# Designing a minibinder for a nucleotidyltransferase family protein

The target is a nucleotidyltransferase family protein from Hyphomicrobiales, or possibly one domain of it.

Target sequence: MSKTDVMERLRQDQRDLRSRGVVSAALFGSVARGDAGPESDIDIVVRLDERRVPKGLGFFGFLDDLQQDLGRMLGRSVDVIPEPRPGSRLEREIAKDRSVVF

Starting binder sequence: SKEELLELMREFALMLMAMLASGDYTKEEFQKALKLYRELVKEFREKFGEPDPSLRKKFDLFAEEFYKEYLKEKEEEEQ

In silico complex, binder last:
């Protein structure tokens, strides 16, 4: 599944994702770089609306549920992370190949 | 015991929140930690069923305070 295919599928589901509290989504990693094989994980960074996501212990359950739901939608293993702290090493690494979906 | 597993889950969720607040983690570290959290939740459900609302609320209120610290730090960085 190519970068373009993944982006189109995520955009088709954008309304549902926003309704669940996903403010923005972007690809990074091997799919975003265009060097993914057929078994590569799809790496997605999301920005979440703090008013609509569960708090406390439920927050991490929400991320896990989102990750599994996206894996079912895309037919591939998906890794979801929340937007890292600005200026962090991870944020800089994501910025190298970030592809904004919405 | 039920109380011991809930305390372990709370401590682990606090570690995940501290990890997020620090910004000092890799994608692999975060995914490994999230997977372990999922396994703890699964074990609790299998042994004890869904936690009752009052007990879950206690742990969620503590984590909510930590999440507010994360949001405050994010707002300061946007300035």
């Amino acid at each position: 599944m190519s970068k373009t295919d993944v982006m189109e599928r995520l955009r088709q589901d954008q309304r549902d994702l926003r309704s669940r509290g996903v403010v923005s989504a972007a690809l990074f990693g091997s799919v975003a770089r265009g060097d993914a094989g057929p078994e590569s994980d799809i790496d997605i960074v999301v920005r979440l609306d703090e008013r609509r996501v569960p708090k406390g212990l439920g927050f991490f359950g929400f991320l896990d549920d989102l990750q599994q739901d996206l894996g079912r939608m895309l037919g591939r293993s998906v890794d979801v992370i929340p937007e890292p702290r600005p200026g962090s090493r991870l944020e800089r690494e994501i910025a190298k190949d970030r592809s904004v979906v919405f | 015991s039920k109380e011991e597993l809930l305390e372990l889950m709370r401590e682990f969720a606090l570690m995940l929140m501290a990890m997020l607040a620090s910004g000092d983690y890799t994608k692999e570290e975060f995914q490994k930690a999230l997977k372990l959290y999922r396994e703890l939740v699964k074990e609790f459900r299998e042994k004890f069923g869904e936690p009752d609302p009052s007990l879950r609320k206690k742990f969620d209120l503590f984590a909510e305070e930590f999440y507010k610290e994360y949001l405050k730090e994010k707002e300061e960085e946007e300035q």

All structures and binding outcomes here come from computation, not measurement.

## Helix 2 and the target's aspartates

The first variant is K27Y and Q31V together, written K27->Y/Q31->V. The binder's K27 touches target F28 and forms salt bridges with D43 and D79, while its Q31 rests against target D79 and hydrogen-bonds to Q67 and the V80 backbone. Does predicted binding rise?

No, it falls sharply, and the starting design remains the running best. The binder can no longer be placed reliably on the target. Losing a positive charge and hydrogen bonds beside an acidic patch is a likely cause, though neither swap is tested alone.

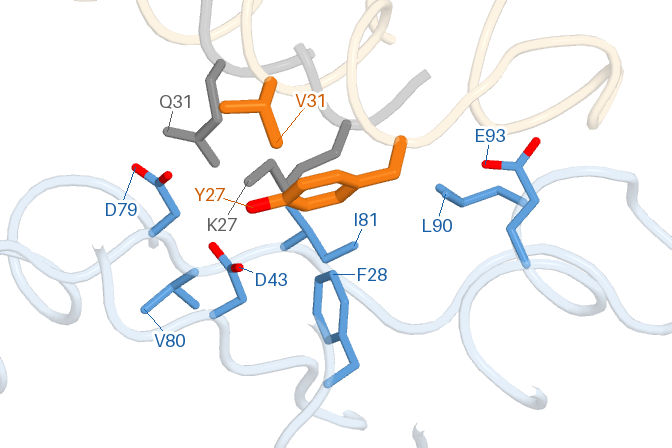
K27->Y/Q31->V is shown with old side chains in gray, new ones in orange, and target residues, including F28, D43, D79 and V80, in blue. Each close-up shows one of several predicted models, with close polar atoms joined by dashes; the description keeps to bonds found in a majority of the models.

## Helices 1 and 3 along the target's surface

On binder helix 3, Y67 lies against target E50. Is the Y67->N variant predicted to bind less well than the running best?

No, it is predicted to bind about as well, and it is not kept. N67 only grazes target K55, and binder E64 loses its contact with that lysine. The tyrosine's packing seems to contribute little.

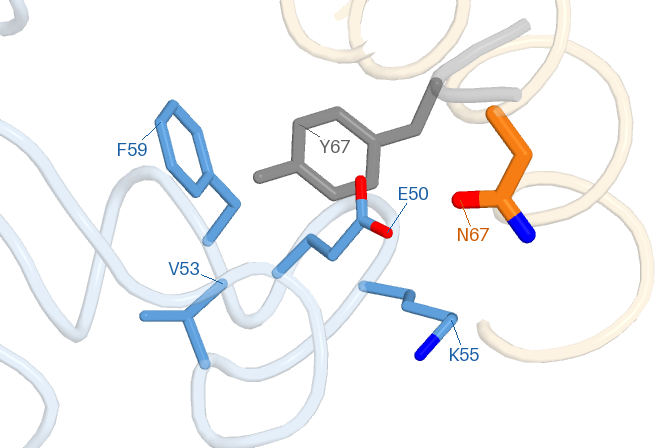
Y67->N is shown with target E50, V53, K55 and F59.

On binder helix 1, M17 touches target F60. Is it true that M17->Y would impair recognition of the target?

No, predicted recognition stays steady, and M17 stays. The tyrosine still meets target F60, reaches target G56 and F59, and hydrogen-bonds to the G56 backbone. Why these added contacts bring no gain is unclear.

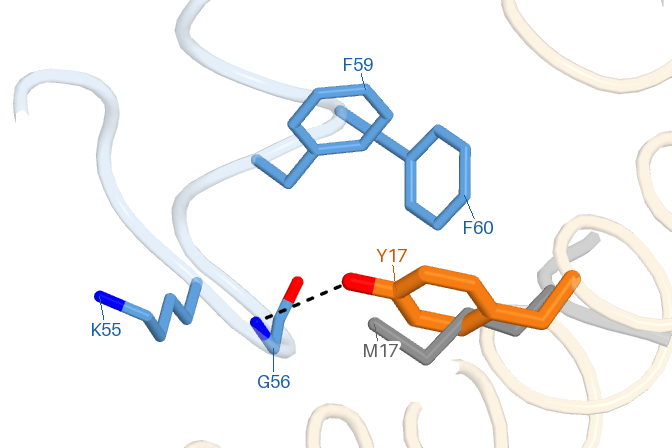
M17->Y is shown with target K55, G56, F59 and F60.

Binder E64, on helix 3, rests against target K55. What is the expected affinity change for E64->I?

None to speak of is predicted, so the swap is dropped. Isoleucine leans on the same lysine, which suggests that this contact does not need a negative charge.

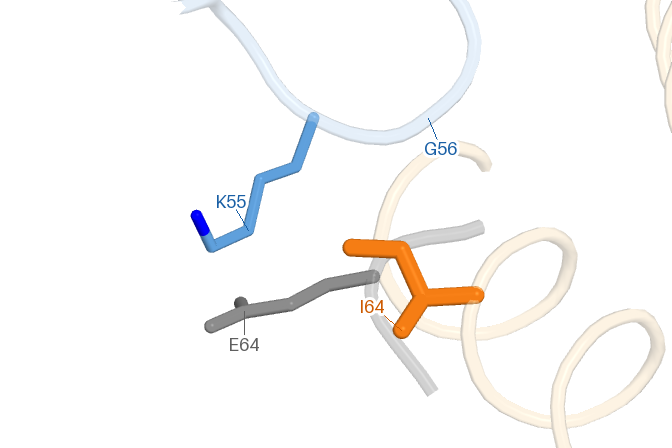
E64->I is shown with target K55 and G56.

## Around the target helix bearing F60 and D64

The backbone of binder A21, on helix 1, hydrogen-bonds to target R85. Binder R38, on helix 2, lies against target D64 in a salt bridge. A colleague expects A21->V/R38->A to bind more poorly than the running best. Do the predictions agree?

No, it is predicted to bind more strongly and becomes the running best. V21 only brushes target R85, A38 touches target D64 without the salt bridge, and binder F30 now meets target F60. A shorter side chain at 38 may let helix 2 settle against the target, but either swap could be responsible.

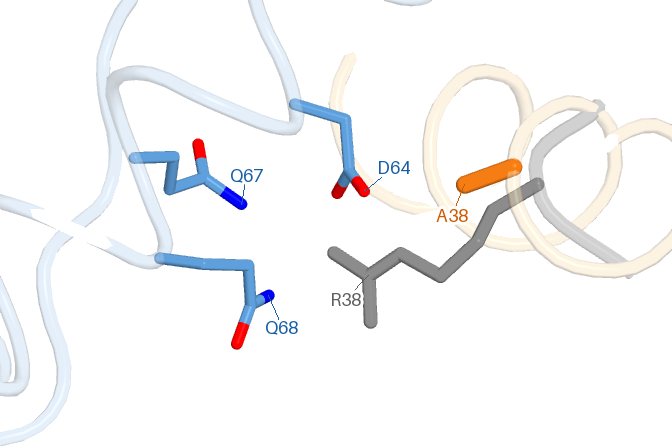
R38->A is shown with target D64, Q67 and Q68.

Binder A13, on helix 1, scarcely reaches target L57 and F60. Would A13->M leave the target more firmly bound?

Yes, more firmly in the model, and the swap is carried forward. M13 nestles against target G56 and F60. Binder K27, L34 and P51 gain packing with target D79, D64 and L57 respectively, while binder A63 leaves target G56. The long, flexible, nonpolar side chain probably fills space that alanine leaves empty.

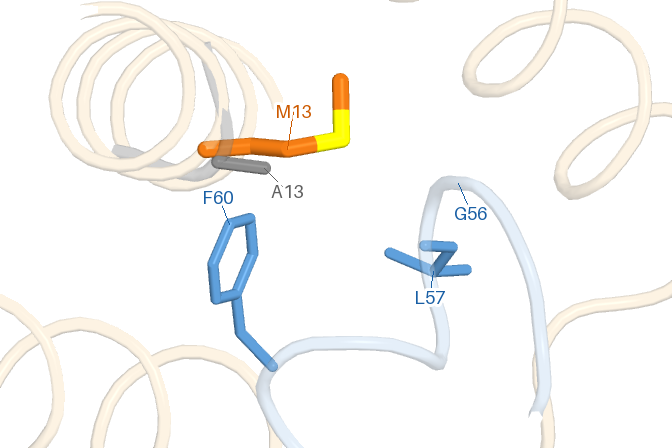
A13->M is shown with target G56, L57 and F60.

## The binder's first loop and C-terminal end

T26, in the loop between binder helices 1 and 2, has no consistent contact with the target. Does predicted binding rise after T26->E?

Yes, it rises, and E26 joins the running best. It forms a salt bridge with target R89. Binder D24 also comes against R89, and binder G23 gains a backbone-to-backbone hydrogen bond with target L90. Anchoring the loop through opposite charges apparently outweighs losing binder F30's contact with target P82 and binder Q31's bond to the target V80 backbone.

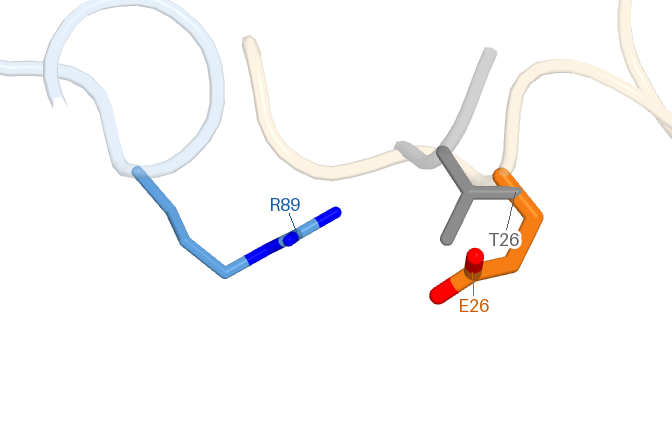
T26->E is shown with target R89.

Near the end of binder helix 3, E78 has no lasting partner on the target. Is the E78->D variant predicted to bind less well?

No, predicted binding is about the same, and E78 stays. Aspartate does not engage the target either, so shortening the side chain while keeping its charge probably leaves the interface undisturbed.

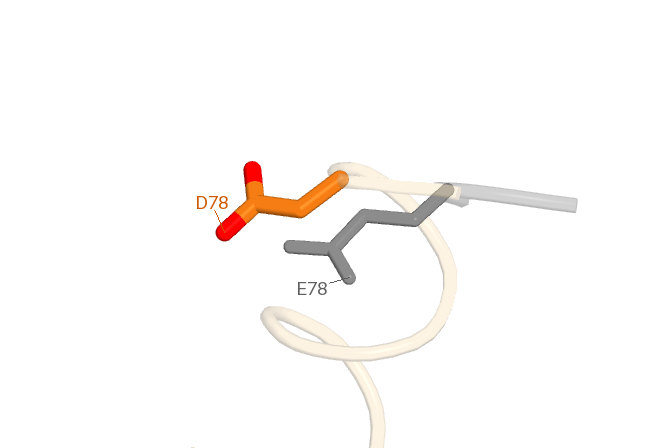
E78->D is shown with no target residue near enough to draw.

## Facing target L57 and D64

On binder helix 2, Y37 hydrogen-bonds to the backbone of target L57 and sits against F60. Is it true that Y37->F would impair recognition?

True, predicted recognition is impaired, and the swap is rejected. F37 touches target L57 and F60 but lacks the hydroxyl needed for the hydrogen bond, the likely reason for the loss. Binder K27 regains target F28 and binder Q31 regains the target V80 backbone, without making up the difference.

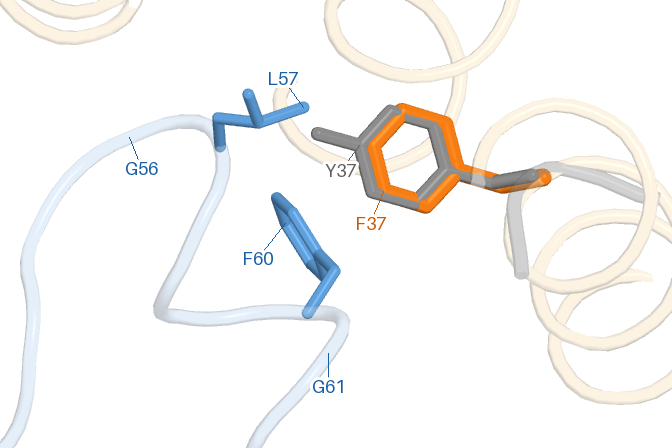
Y37->F is shown with target G56, L57, F60 and G61.

Binder A38 touches target D64, and binder R56, on helix 3, just skims target L57. What is the expected affinity change for A38->V/R56->Y?

An increase is predicted, making this the running best. V38 keeps the contact with target D64, Y56 lies against target L57, and binder D60 gains a hydrogen bond to the target G56 backbone. An aromatic ring plausibly covers leucine better than arginine does, and valine may fit more snugly than alanine, but their contributions cannot be separated.

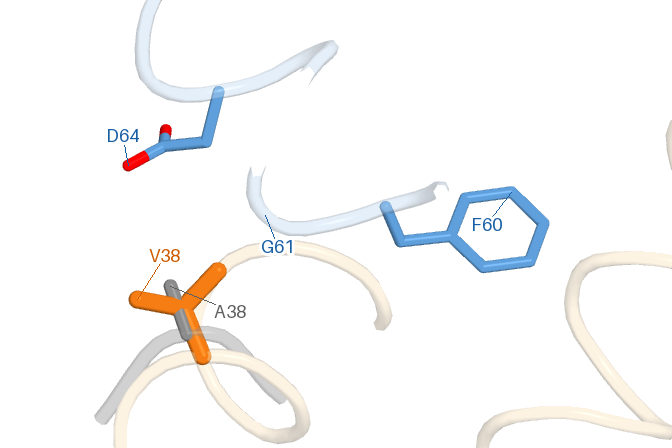
A38->V is shown with target F60, G61 and D64.

## The target loops bearing R85 and L57

Binder E46, on helix 2, makes no regular target contact, while binder Y70, on helix 3, hydrogen-bonds to target R85. A colleague thinks E46->K/Y70->Q will bind more poorly. Is that the prediction?

No, computed binding is comparable, and neither swap is kept. Neither new side chain holds on to the target, so the tyrosine's bond to R85 appears dispensable, perhaps because water can replace it.

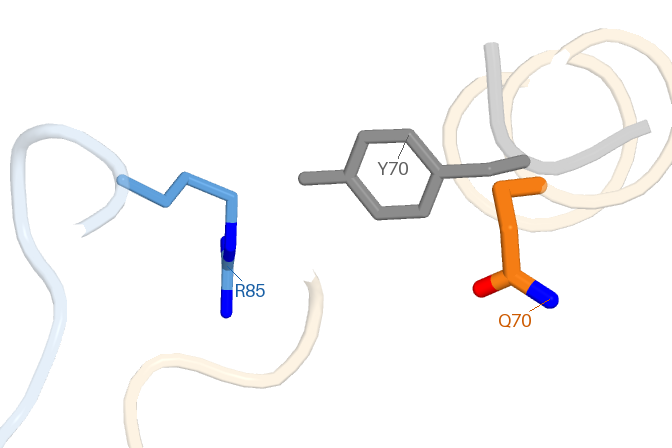
Y70->Q is shown with target R85.

Binder K74, on helix 3, puts its positive charge near that of target R85, and binder Y37 still engages target F60 and the L57 backbone. Would Y37->F/K74->Q leave the target more firmly bound?

No, far less firmly in the model, and both swaps are discarded. Q74 has no stable contact, and F37 touches target L57 and F60 without the hydrogen bond. Binder K27 and P51 lose packing with target D79 and L57 respectively, and binder D60 loses its bond to target G56. Any relief of charge repulsion seems too small to compensate.

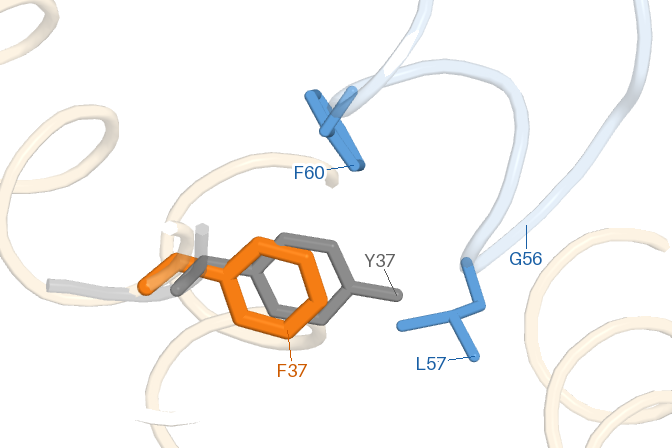
Y37->F, from the pair with K74->Q, is shown with target G56, L57 and F60.

Now Y37->F is made alone in the running best carrying V38 and Y56, where the tyrosine has those same partners. Does predicted binding rise?

No, it falls steeply, and Y37 stays. The new ring again meets target L57 and F60, but the bond to the L57 backbone disappears, as does binder D60's bond to target G56. A large drop therefore does not require K74->Q. The hydroxyl may help hold this target loop in position for its other partners.

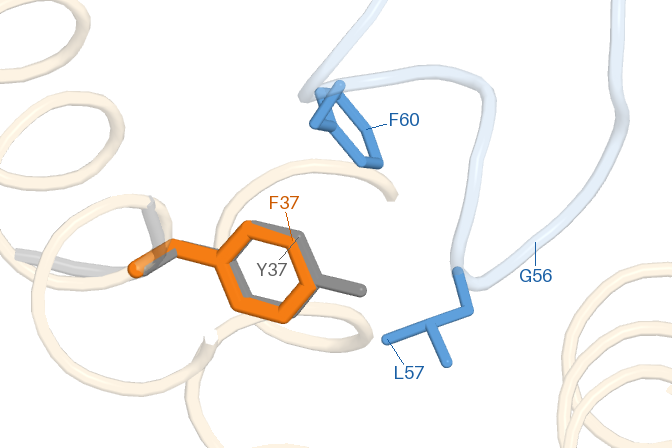
Y37->F is shown with target G56, L57 and F60.

## Packing around target F60, L90 and L57

Binder L16, on helix 1, touches target F60. In the binder's first loop, Y25 lies against target L90 and hydrogen-bonds through its own backbone to target R89. Is L16->F/Y25->V predicted to bind less well than the running best?

Yes, it is predicted to bind much less well and is set aside. F16 still meets target F60, but V25 hardly reaches L90 and loses the bond to R89. Binder L20, D24 and K27 lose packing with target F60, R89 and D79 respectively. Valine may be too short to support the loop, or phenylalanine may crowd its neighbors.

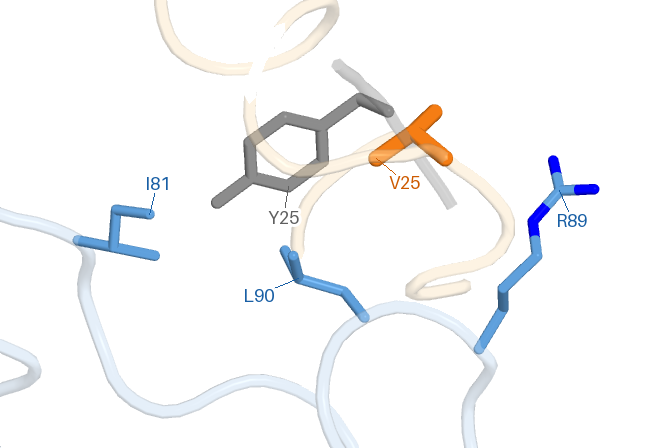
Y25->V is shown with target I81, R89 and L90.

Binder L16 and Y37 both touch target F60, with Y37 also bonded to the target L57 backbone. Is it true that L16->M/Y37->F would impair recognition?

True, modelled recognition suffers, and the running best is unchanged. Both new side chains touch target F60, and F37 also meets L57, but the hydrogen bonds from binder positions 37 and 60 to the target backbone are gone. Given the effect of Y37->F alone, the missing hydroxyl is the likeliest cause.

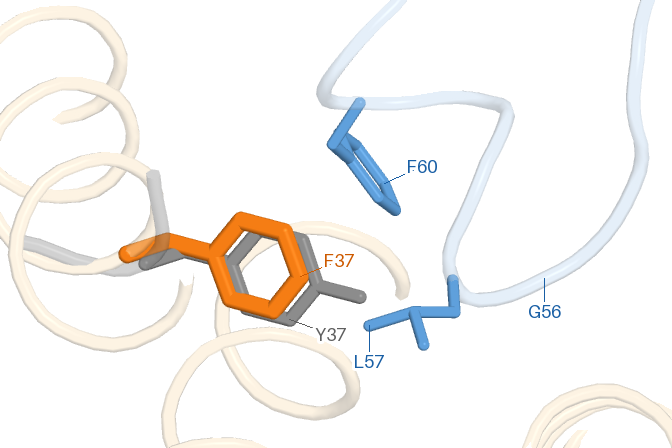
Y37->F, from the pair with L16->M, is shown with target G56, L57 and F60.

Binder V38 rests on target D64, and binder K74 sits near the like-charged target R85. What is the expected affinity change for V38->A/K74->Q?

A large decrease is predicted, so neither swap is adopted. A38 still touches target D64, and Q74 hydrogen-bonds to the target E83 backbone. Despite some gains elsewhere, binder M13 and D60 lose hold of target G56, and binder S22 loses its backbone bond to target R85. Valine's bulk may help seat the binder, but K74->Q could share the blame.

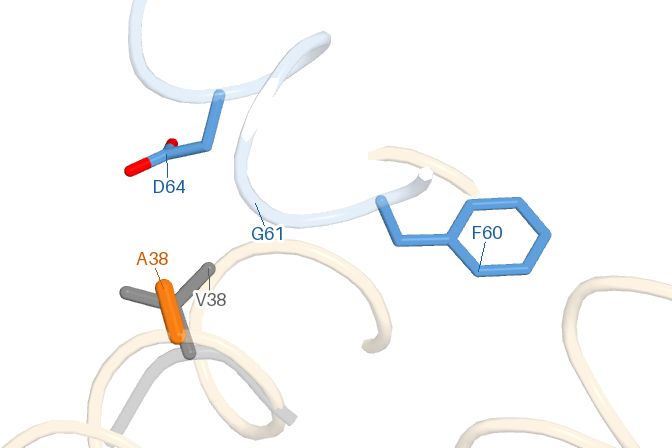
V38->A is shown with target F60, G61 and D64.

The binder's own F59, on helix 3, presses against target L57. A colleague expects F59->L to bind more poorly than the running best. Do the predictions agree?

Yes, predicted binding is far weaker, and the phenylalanine stays. Leucine makes no consistent target contact. Binder P51 also loses target L57, binder M13 shifts from target G56 to L57, and binder S22 loses its bond to target R85. The smaller side chain probably cannot complete the nonpolar cradle around L57.

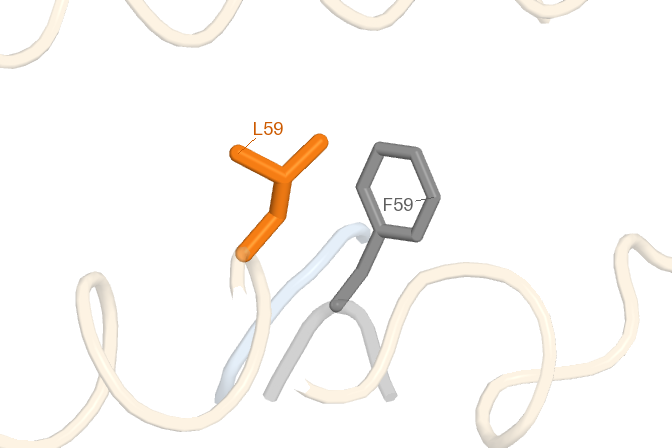
F59->L is shown with the old binder laid onto the new pose and no target residue near enough to draw.

## The whole interface

The best design overall carries A13->M/A21->V/T26->E/R38->V/R56->Y and is predicted to bind far better than the start, with a confidently modelled interface.

Final binder sequence: SKEELLELMREFMLMLMAMLVSGDYEKEEFQKALKLYVELVKEFREKFGEPDPSLYKKFDLFAEEFYKEYLKEKEEEEQ

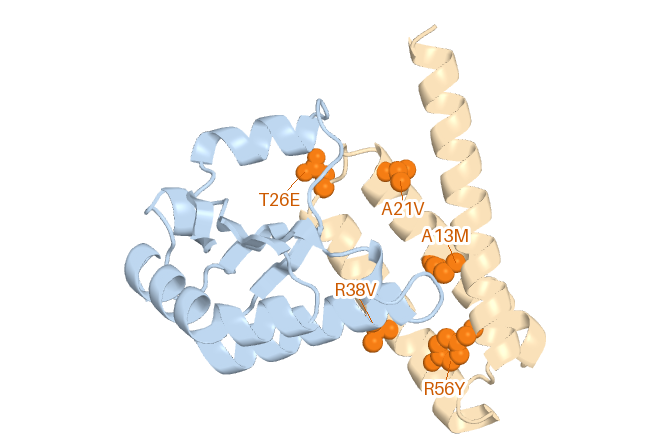
The final complex is shown with the target in pale blue, the binder in pale orange, and side chains that differ from the start as orange spheres.

The predictions favor a nonpolar enclosure for target F60, built from binder M13, L16, M17, L20, F30, L34 and Y37, with methionine preferred to alanine at 13. Binder P51, Y56 and F59 cover target L57, and a compact nonpolar side chain at binder position 38 sits beside target D64. Support for V21, V38 and Y56 comes only from paired swaps.

Around this core, they favor well-placed polar groups: tyrosine at binder position 37 for the target L57 backbone, an acidic side chain at 26 for target R89, and the K27 and Q31 pair for target D43, D79 and Q67.

They argue against removing the hydroxyl of binder Y37 or shrinking binder F59 to leucine, and against the pairs K27->Y/Q31->V, L16->F/Y25->V and V38->A/K74->Q. Binder positions 17, 46, 64, 67, 70 and 78 tolerate the swaps tried, with no predicted gain.